Biochemist: An asparagine sits amid leucines and valines on one helix of our target, a bacterial response regulatory domain-containing protein. We start from a 70-residue minibinder.

Target: MGGNDIDYSRYTVLAVDDERDNLDVIRYAFKRSHPLIFAQSGGEAMSLLEKHQVAAIVSDQRMPAMTGLELLGQARKMRPDAVGVLLTAYGGVPLLAEAINSGVVYRYVQKPFEAADLGSAIRQAVEKHHLVVENRRLVERLARHNEYLKREERAAWNDAARAQESATYAPRKARAEGESTR

Starting binder: MKFNIKDYKEFNELIEEAVELIEEPEESGGKDSEELLAELMKYARRYLETGDEEDMEELKKAMKEFKKRR

Structural biologist: That is the target's Asn135, in a stripe running through Leu131, Val132, Leu138, Val139 and Leu142, with charged residues alongside. Two binder helices lie against it. All structures and binding outcomes here are computed, not measured.

Biochemist: What does M1H+F3I+F11L do to the starting binder, our parent sequence?

Structural biologist: Predicted affinity decreases, and the variant has no reliable placement. Binder Met1 makes no stable contact, but loop residue Phe3 rests on target Tyr106 and Lys128, and Phe11 on Asn135 and Val139. Smaller side chains may cover these less well.

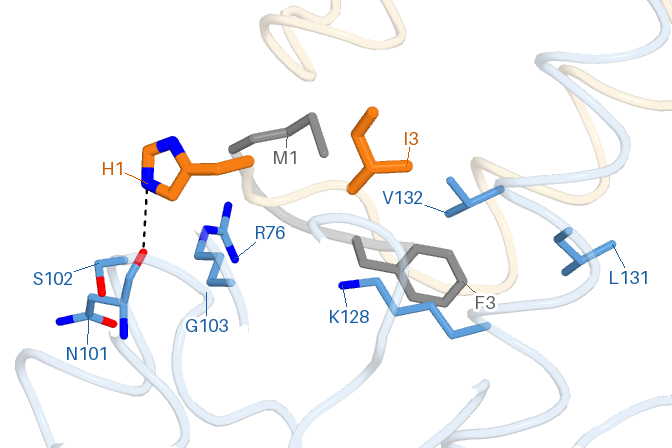
F3I and M1H near target Lys128, Leu131 and Val132, with old side chains gray, new ones orange and target residues blue. These views use one predicted model apiece and draw its polar contacts as dashes; some don't hold up in repeat predictions, and the text doesn't count them.

Biochemist: And K9L, in the first helix?

Structural biologist: It decreases predicted affinity and leaves the binding mode uncertain. Binder Lys9 lies against target Leu131 and forms a salt bridge with Glu127. Leucine keeps the hydrocarbon but lacks the charge, which probably matters here.

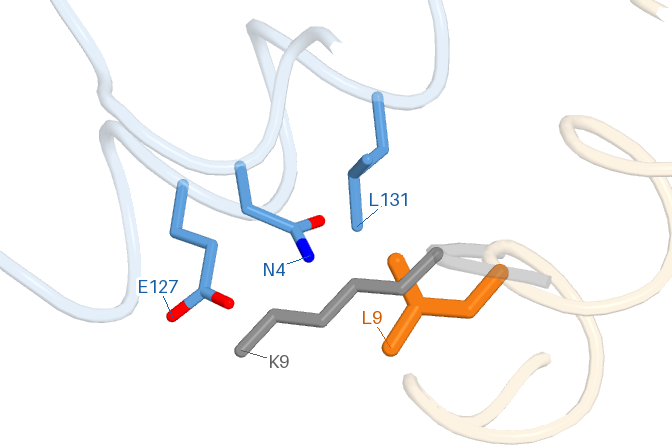
K9L beside target Glu127 and Leu131.

Biochemist: How about N12V+E16L+V19W?

Structural biologist: Predicted affinity decreases, with no dependable docking. Valine cannot replace binder Asn12's hydrogen bond to target Asn135, and tryptophan may crowd Arg141 and Leu142, where Val19 fits. Glu16 only grazes target Leu138. No mutation can be singled out.

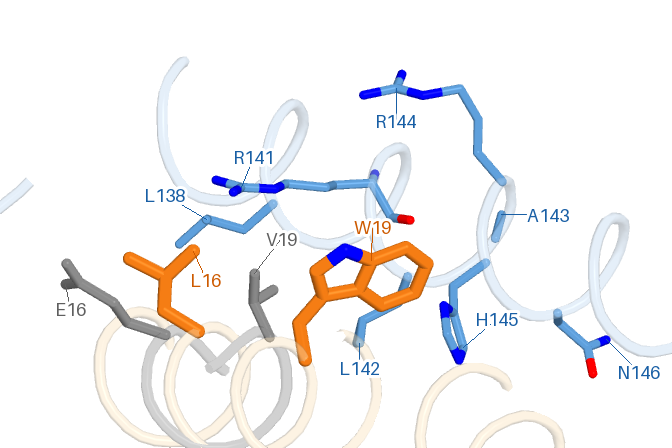
V19W and E16L, overlaid on the parent pose, near target Leu138, Arg141 and Leu142.

Biochemist: R45M, in the second helix?

Structural biologist: Here predicted affinity decreases, and the placement is unresolved. Binder Arg45 only brushes target Val139 and Ala143, so its contacts don't explain the loss.

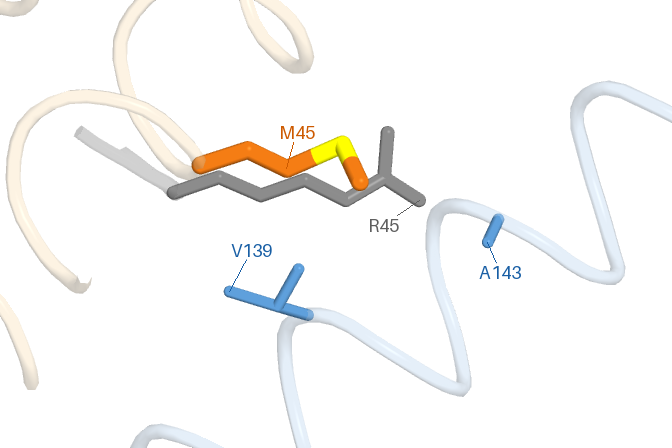
R45M near target Val139 and Ala143.

Biochemist: What about reversing a charge with E16K?

Structural biologist: Predicted affinity increases greatly, making this the parent sequence. Either side chain merely skims target Leu138, and binder Ile22 even loses Leu142, so contacts offer no explanation. Removing a negative charge may improve the surrounding electrostatics.

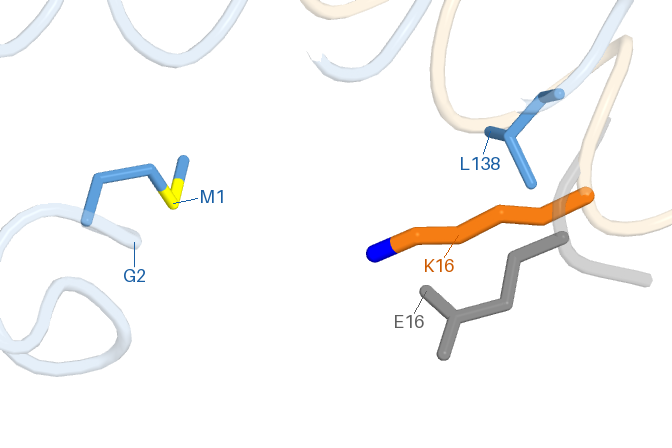
E16K near target Leu138.

Biochemist: On that background, K9R+K16N+M41L?

Structural biologist: Predicted affinity increases, and all three carry forward. Binder Arg9 keeps the salt bridge to target Glu127 but leaves Leu131, while Asn16 stays peripheral. Leu41 covers target Leu142, Ala143 and Asn146 as methionine does. Binder Ile22 regains Leu142 but loses its backbone hydrogen bond to His145. The credit can't be divided, though position 16 apparently needn't be positive.

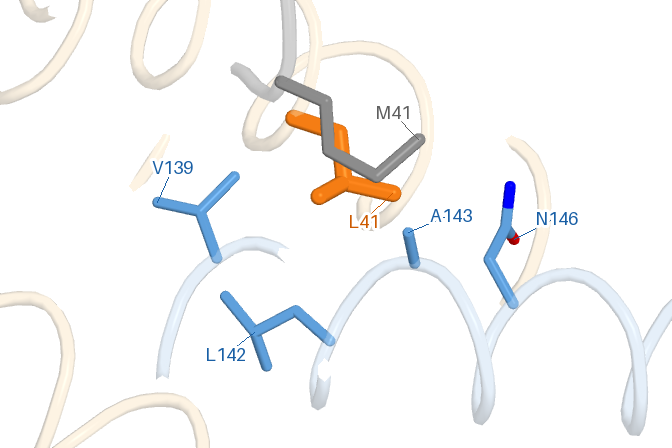
M41L among target Leu142, Ala143 and Asn146.

Biochemist: What happens with F3Y+I5T+E34D?

Structural biologist: There is a large decrease in predicted affinity, and no trustworthy pose. Binder Phe3 gains a hydroxyl, while threonine offers less hydrocarbon than Ile5 lays over target Glu127, Lys128 and Leu131. Aspartate shortens binder Glu34, which touches target Lys150, yet retains the negative charge near Glu153. Any could contribute.

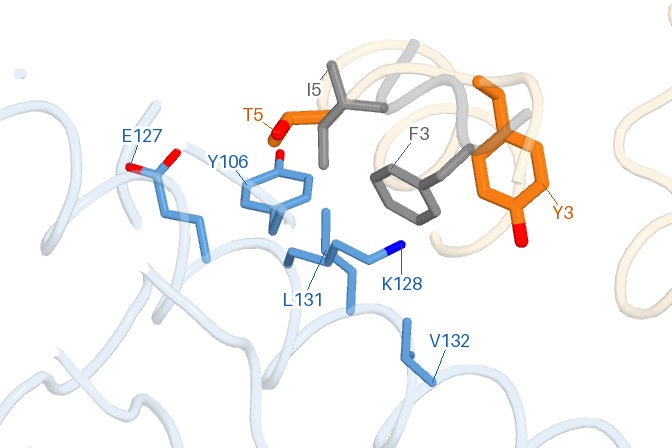
I5T and F3Y near target Tyr106, Glu127, Lys128 and Leu131.

Biochemist: E23P alone?

Structural biologist: Predicted affinity decreases sharply. Binder Glu23 forms a salt bridge with target Arg141, whereas proline makes no lasting contact. Lacking a backbone NH, it may also distort the first helix.

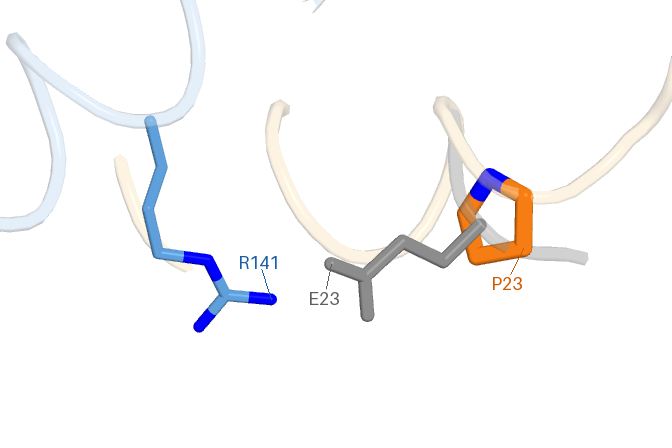
E23P opposite target Arg141.

Biochemist: And I5Y+L37Y+L48S?

Structural biologist: Predicted affinity decreases markedly, with no convincing arrangement. Tyrosines may be too bulky for binder Ile5's place by target Lys128, or Leu37's against Leu142, His145 and Asn146. Serine also removes the hydrophobic cover that binder Leu48 gives target Val139.

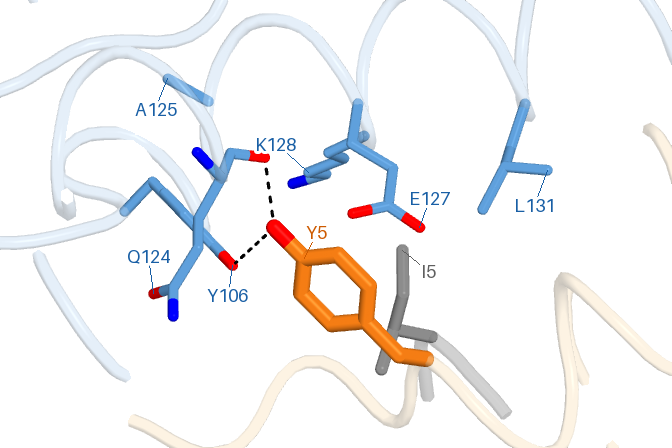
I5Y beside target Glu127, Lys128 and Leu131.

Biochemist: How does Y8H+L40W+L48I fare?

Structural biologist: It decreases predicted affinity substantially. Binder His8 retains tyrosine's contact with target Leu131 and the backbone hydrogen bond to Asn135, but loses Val132. Trp40 gives up leucine's faint touch on target Leu142, while Ile48 still meets Val139. Binder Ile15 and Val19 lose Leu142 and Arg141 respectively, suggesting a shifted fit.

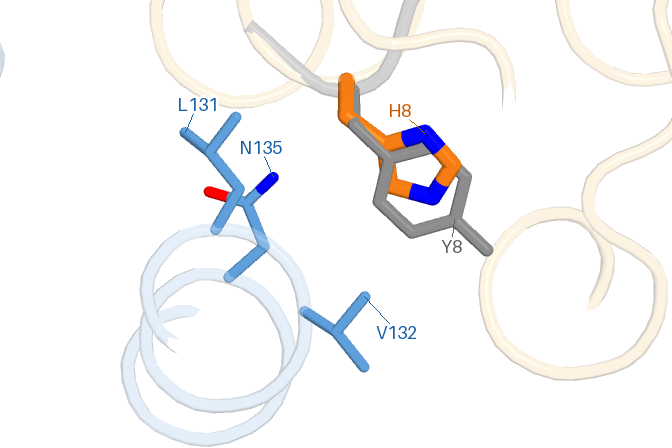
Y8H beside target Leu131, Val132 and Asn135.

Biochemist: K2N, near the amino terminus?

Structural biologist: Predicted affinity is essentially unchanged, and the parent sequence stays. Neither residue in this binder loop engages the target steadily.

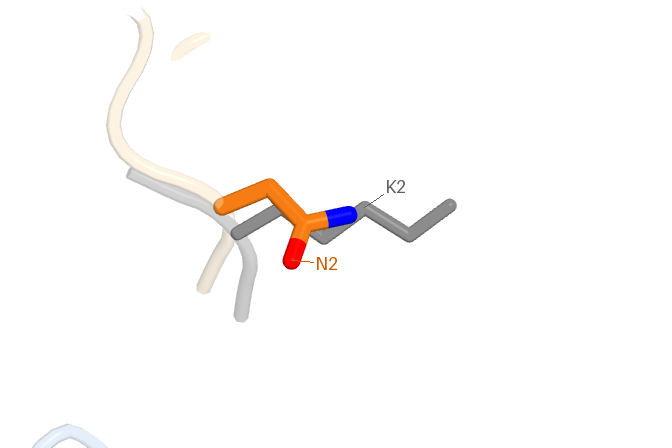
K2N, with no target residue close enough to draw.

Biochemist: What about I15F+L41F+L48M?

Structural biologist: A steep decrease in predicted affinity follows. Binder Phe15 keeps isoleucine's partners, target Leu138 and Leu142, but Phe41 loses Asn146, and Met48 trades Val139 for Asn135 and Arg136. Binder Ala18 and Glu34 also lose contact, so the rings may wedge the helices away from the target.

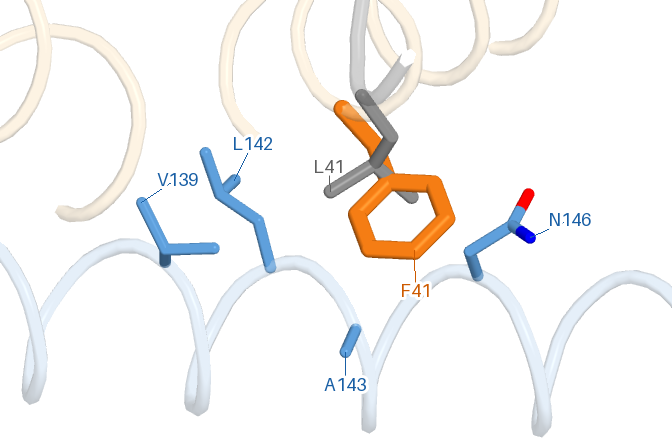
L41F among target Leu142, Ala143 and Asn146.

Biochemist: V19Q+L41W+R45Y?

Structural biologist: Predicted affinity decreases greatly, and the docking is uncertain. Tryptophan may overfill binder Leu41's space against target Leu142 and Ala143. But glutamine also changes Val19's packing on Arg141 and Leu142, and tyrosine replaces the peripheral Arg45, so the cause remains open.

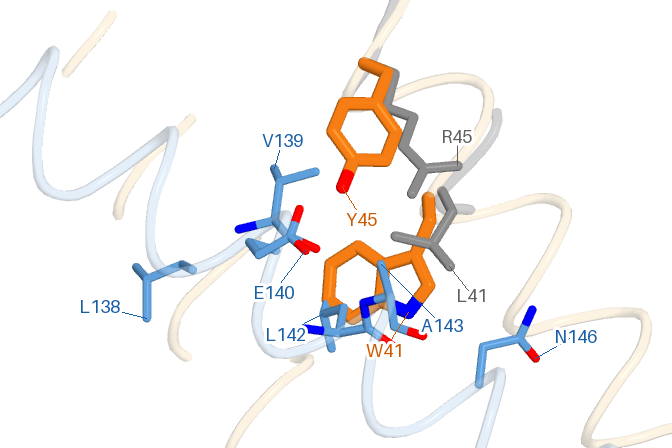
L41W and R45Y, overlaid on the parent pose, near target Val139, Leu142 and Ala143.

Biochemist: And I22T?

Structural biologist: Predicted affinity holds about steady, so isoleucine stays. Binder Thr22 preserves the contacts with target Leu142 and His145 and adds a backbone hydrogen bond to His145. Both side chains are beta-branched, which may explain the tolerance.

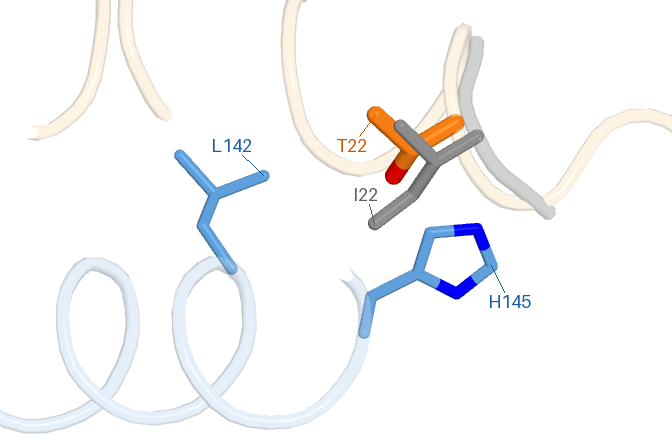
I22T against target Leu142 and His145.

Biochemist: What does N12A+E23Y+L48S give?

Structural biologist: Predicted affinity decreases by a wide margin. Binder Ala12 loses the hydrogen bond to target Asn135, and Ser48 hardly reaches Val139. Tyr23 exchanges the salt bridge with target Arg141 for packing on His145 and Leu149 and a hydrogen bond to His145, which apparently doesn't compensate.

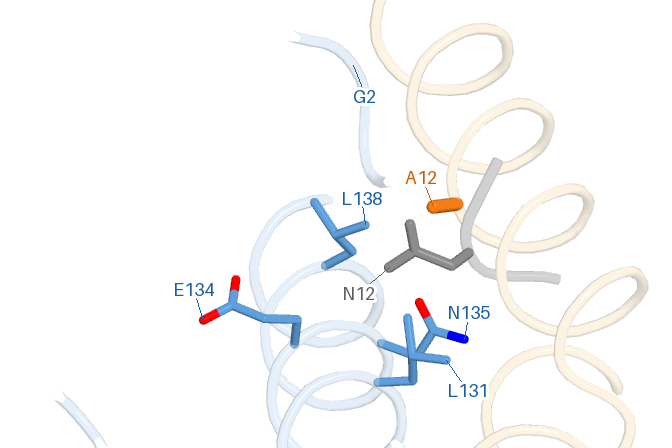
N12A near target Leu131, Asn135 and Leu138.

Biochemist: N12R by itself?

Structural biologist: It causes a large decrease in predicted affinity. Binder Arg12 still touches target Leu131, but the hydrogen bond to Asn135 disappears. With valine and alanine also appearing in poorer variants, I infer that this spot suits a short amide.

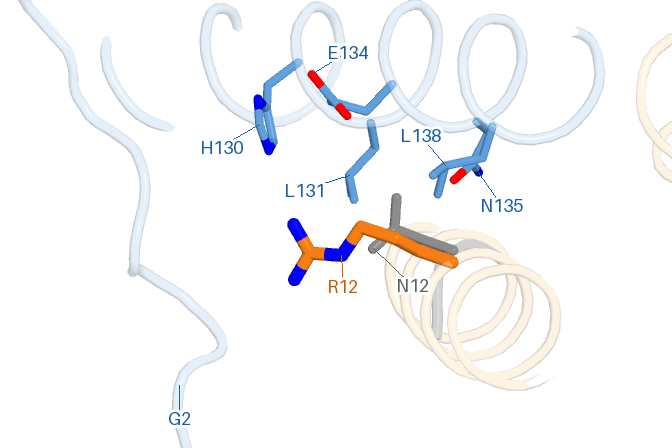
N12R near target Leu131, Glu134 and Asn135.

Biochemist: And Y8L+V19E+E34Q?

Structural biologist: Predicted affinity increases, and this becomes the parent sequence. Binder Leu8 keeps tyrosine's contacts with target Leu131, Val132 and Asn135. Glu19 retains valine's packing while adding a salt bridge to target Arg141 and a hydrogen bond to His145. Gln34 leaves target Lys150 and hydrogen-bonds to Glu153, replacing a clash of like charges. Better charge matching is plausible, but no mutation is isolated.

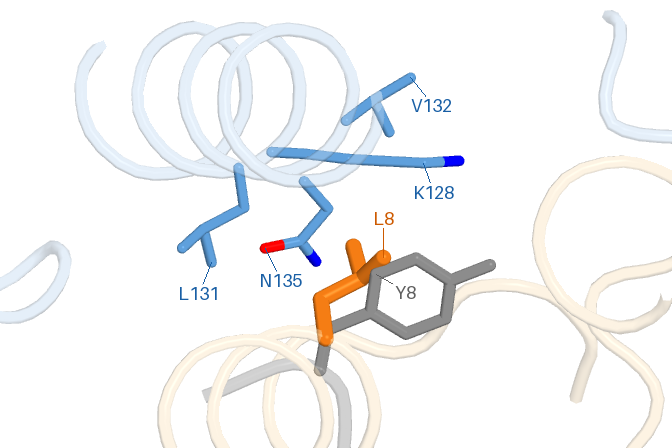
Y8L beside target Leu131, Val132 and Asn135.

Biochemist: Which design is best overall?

Structural biologist: That one, carrying Y8L+K9R+E16N+V19E+E34Q+M41L relative to the start. Its predicted affinity is far higher, and its interface is modelled with confidence.

Final binder: MKFNIKDLREFNELINEAEELIEEPEESGGKDSQELLAELLKYARRYLETGDEEDMEELKKAMKEFKKRR

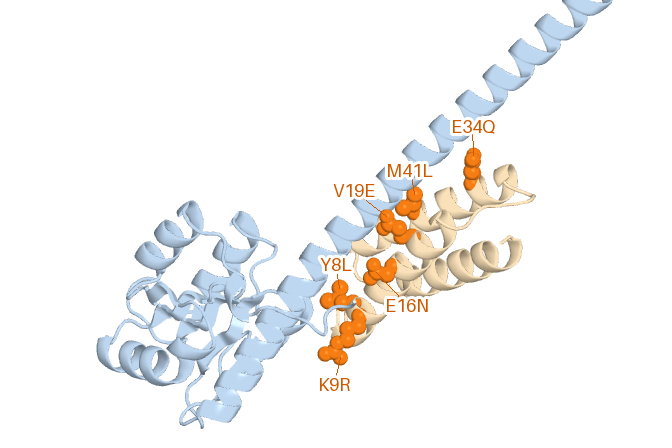
The whole final complex, with the target pale blue, the binder pale orange and side chains that differ from the start as orange spheres.

Biochemist: So what does this target want from a binder?

Structural biologist: The predictions favor hydrophobic cover along its stripe: binder Leu8 on target Leu131 and Val132, Phe11 and Leu48 on Val139, Ile15 on Leu138 and Leu142, Leu41 on Leu142 and Ala143, and Leu37 nearby on Asn146. Binder Asn12's hydrogen bond to target Asn135 has especially direct support.

Along the edges, they favor a positive binder residue 9 facing target Glu127, an acid at 19 or 23 for Arg141, and, more tentatively, a neutral amide at 34 facing Glu153. Binder positions 2 and 22 tolerate some change, while Arg45 is best kept.

They disfavor glutamate at binder position 16, proline at 23 and replacing Asn12. Aromatic rings at 15, 37, 40 or 41 and serine at 48 also look unfavorable, though that evidence comes only from combined mutations.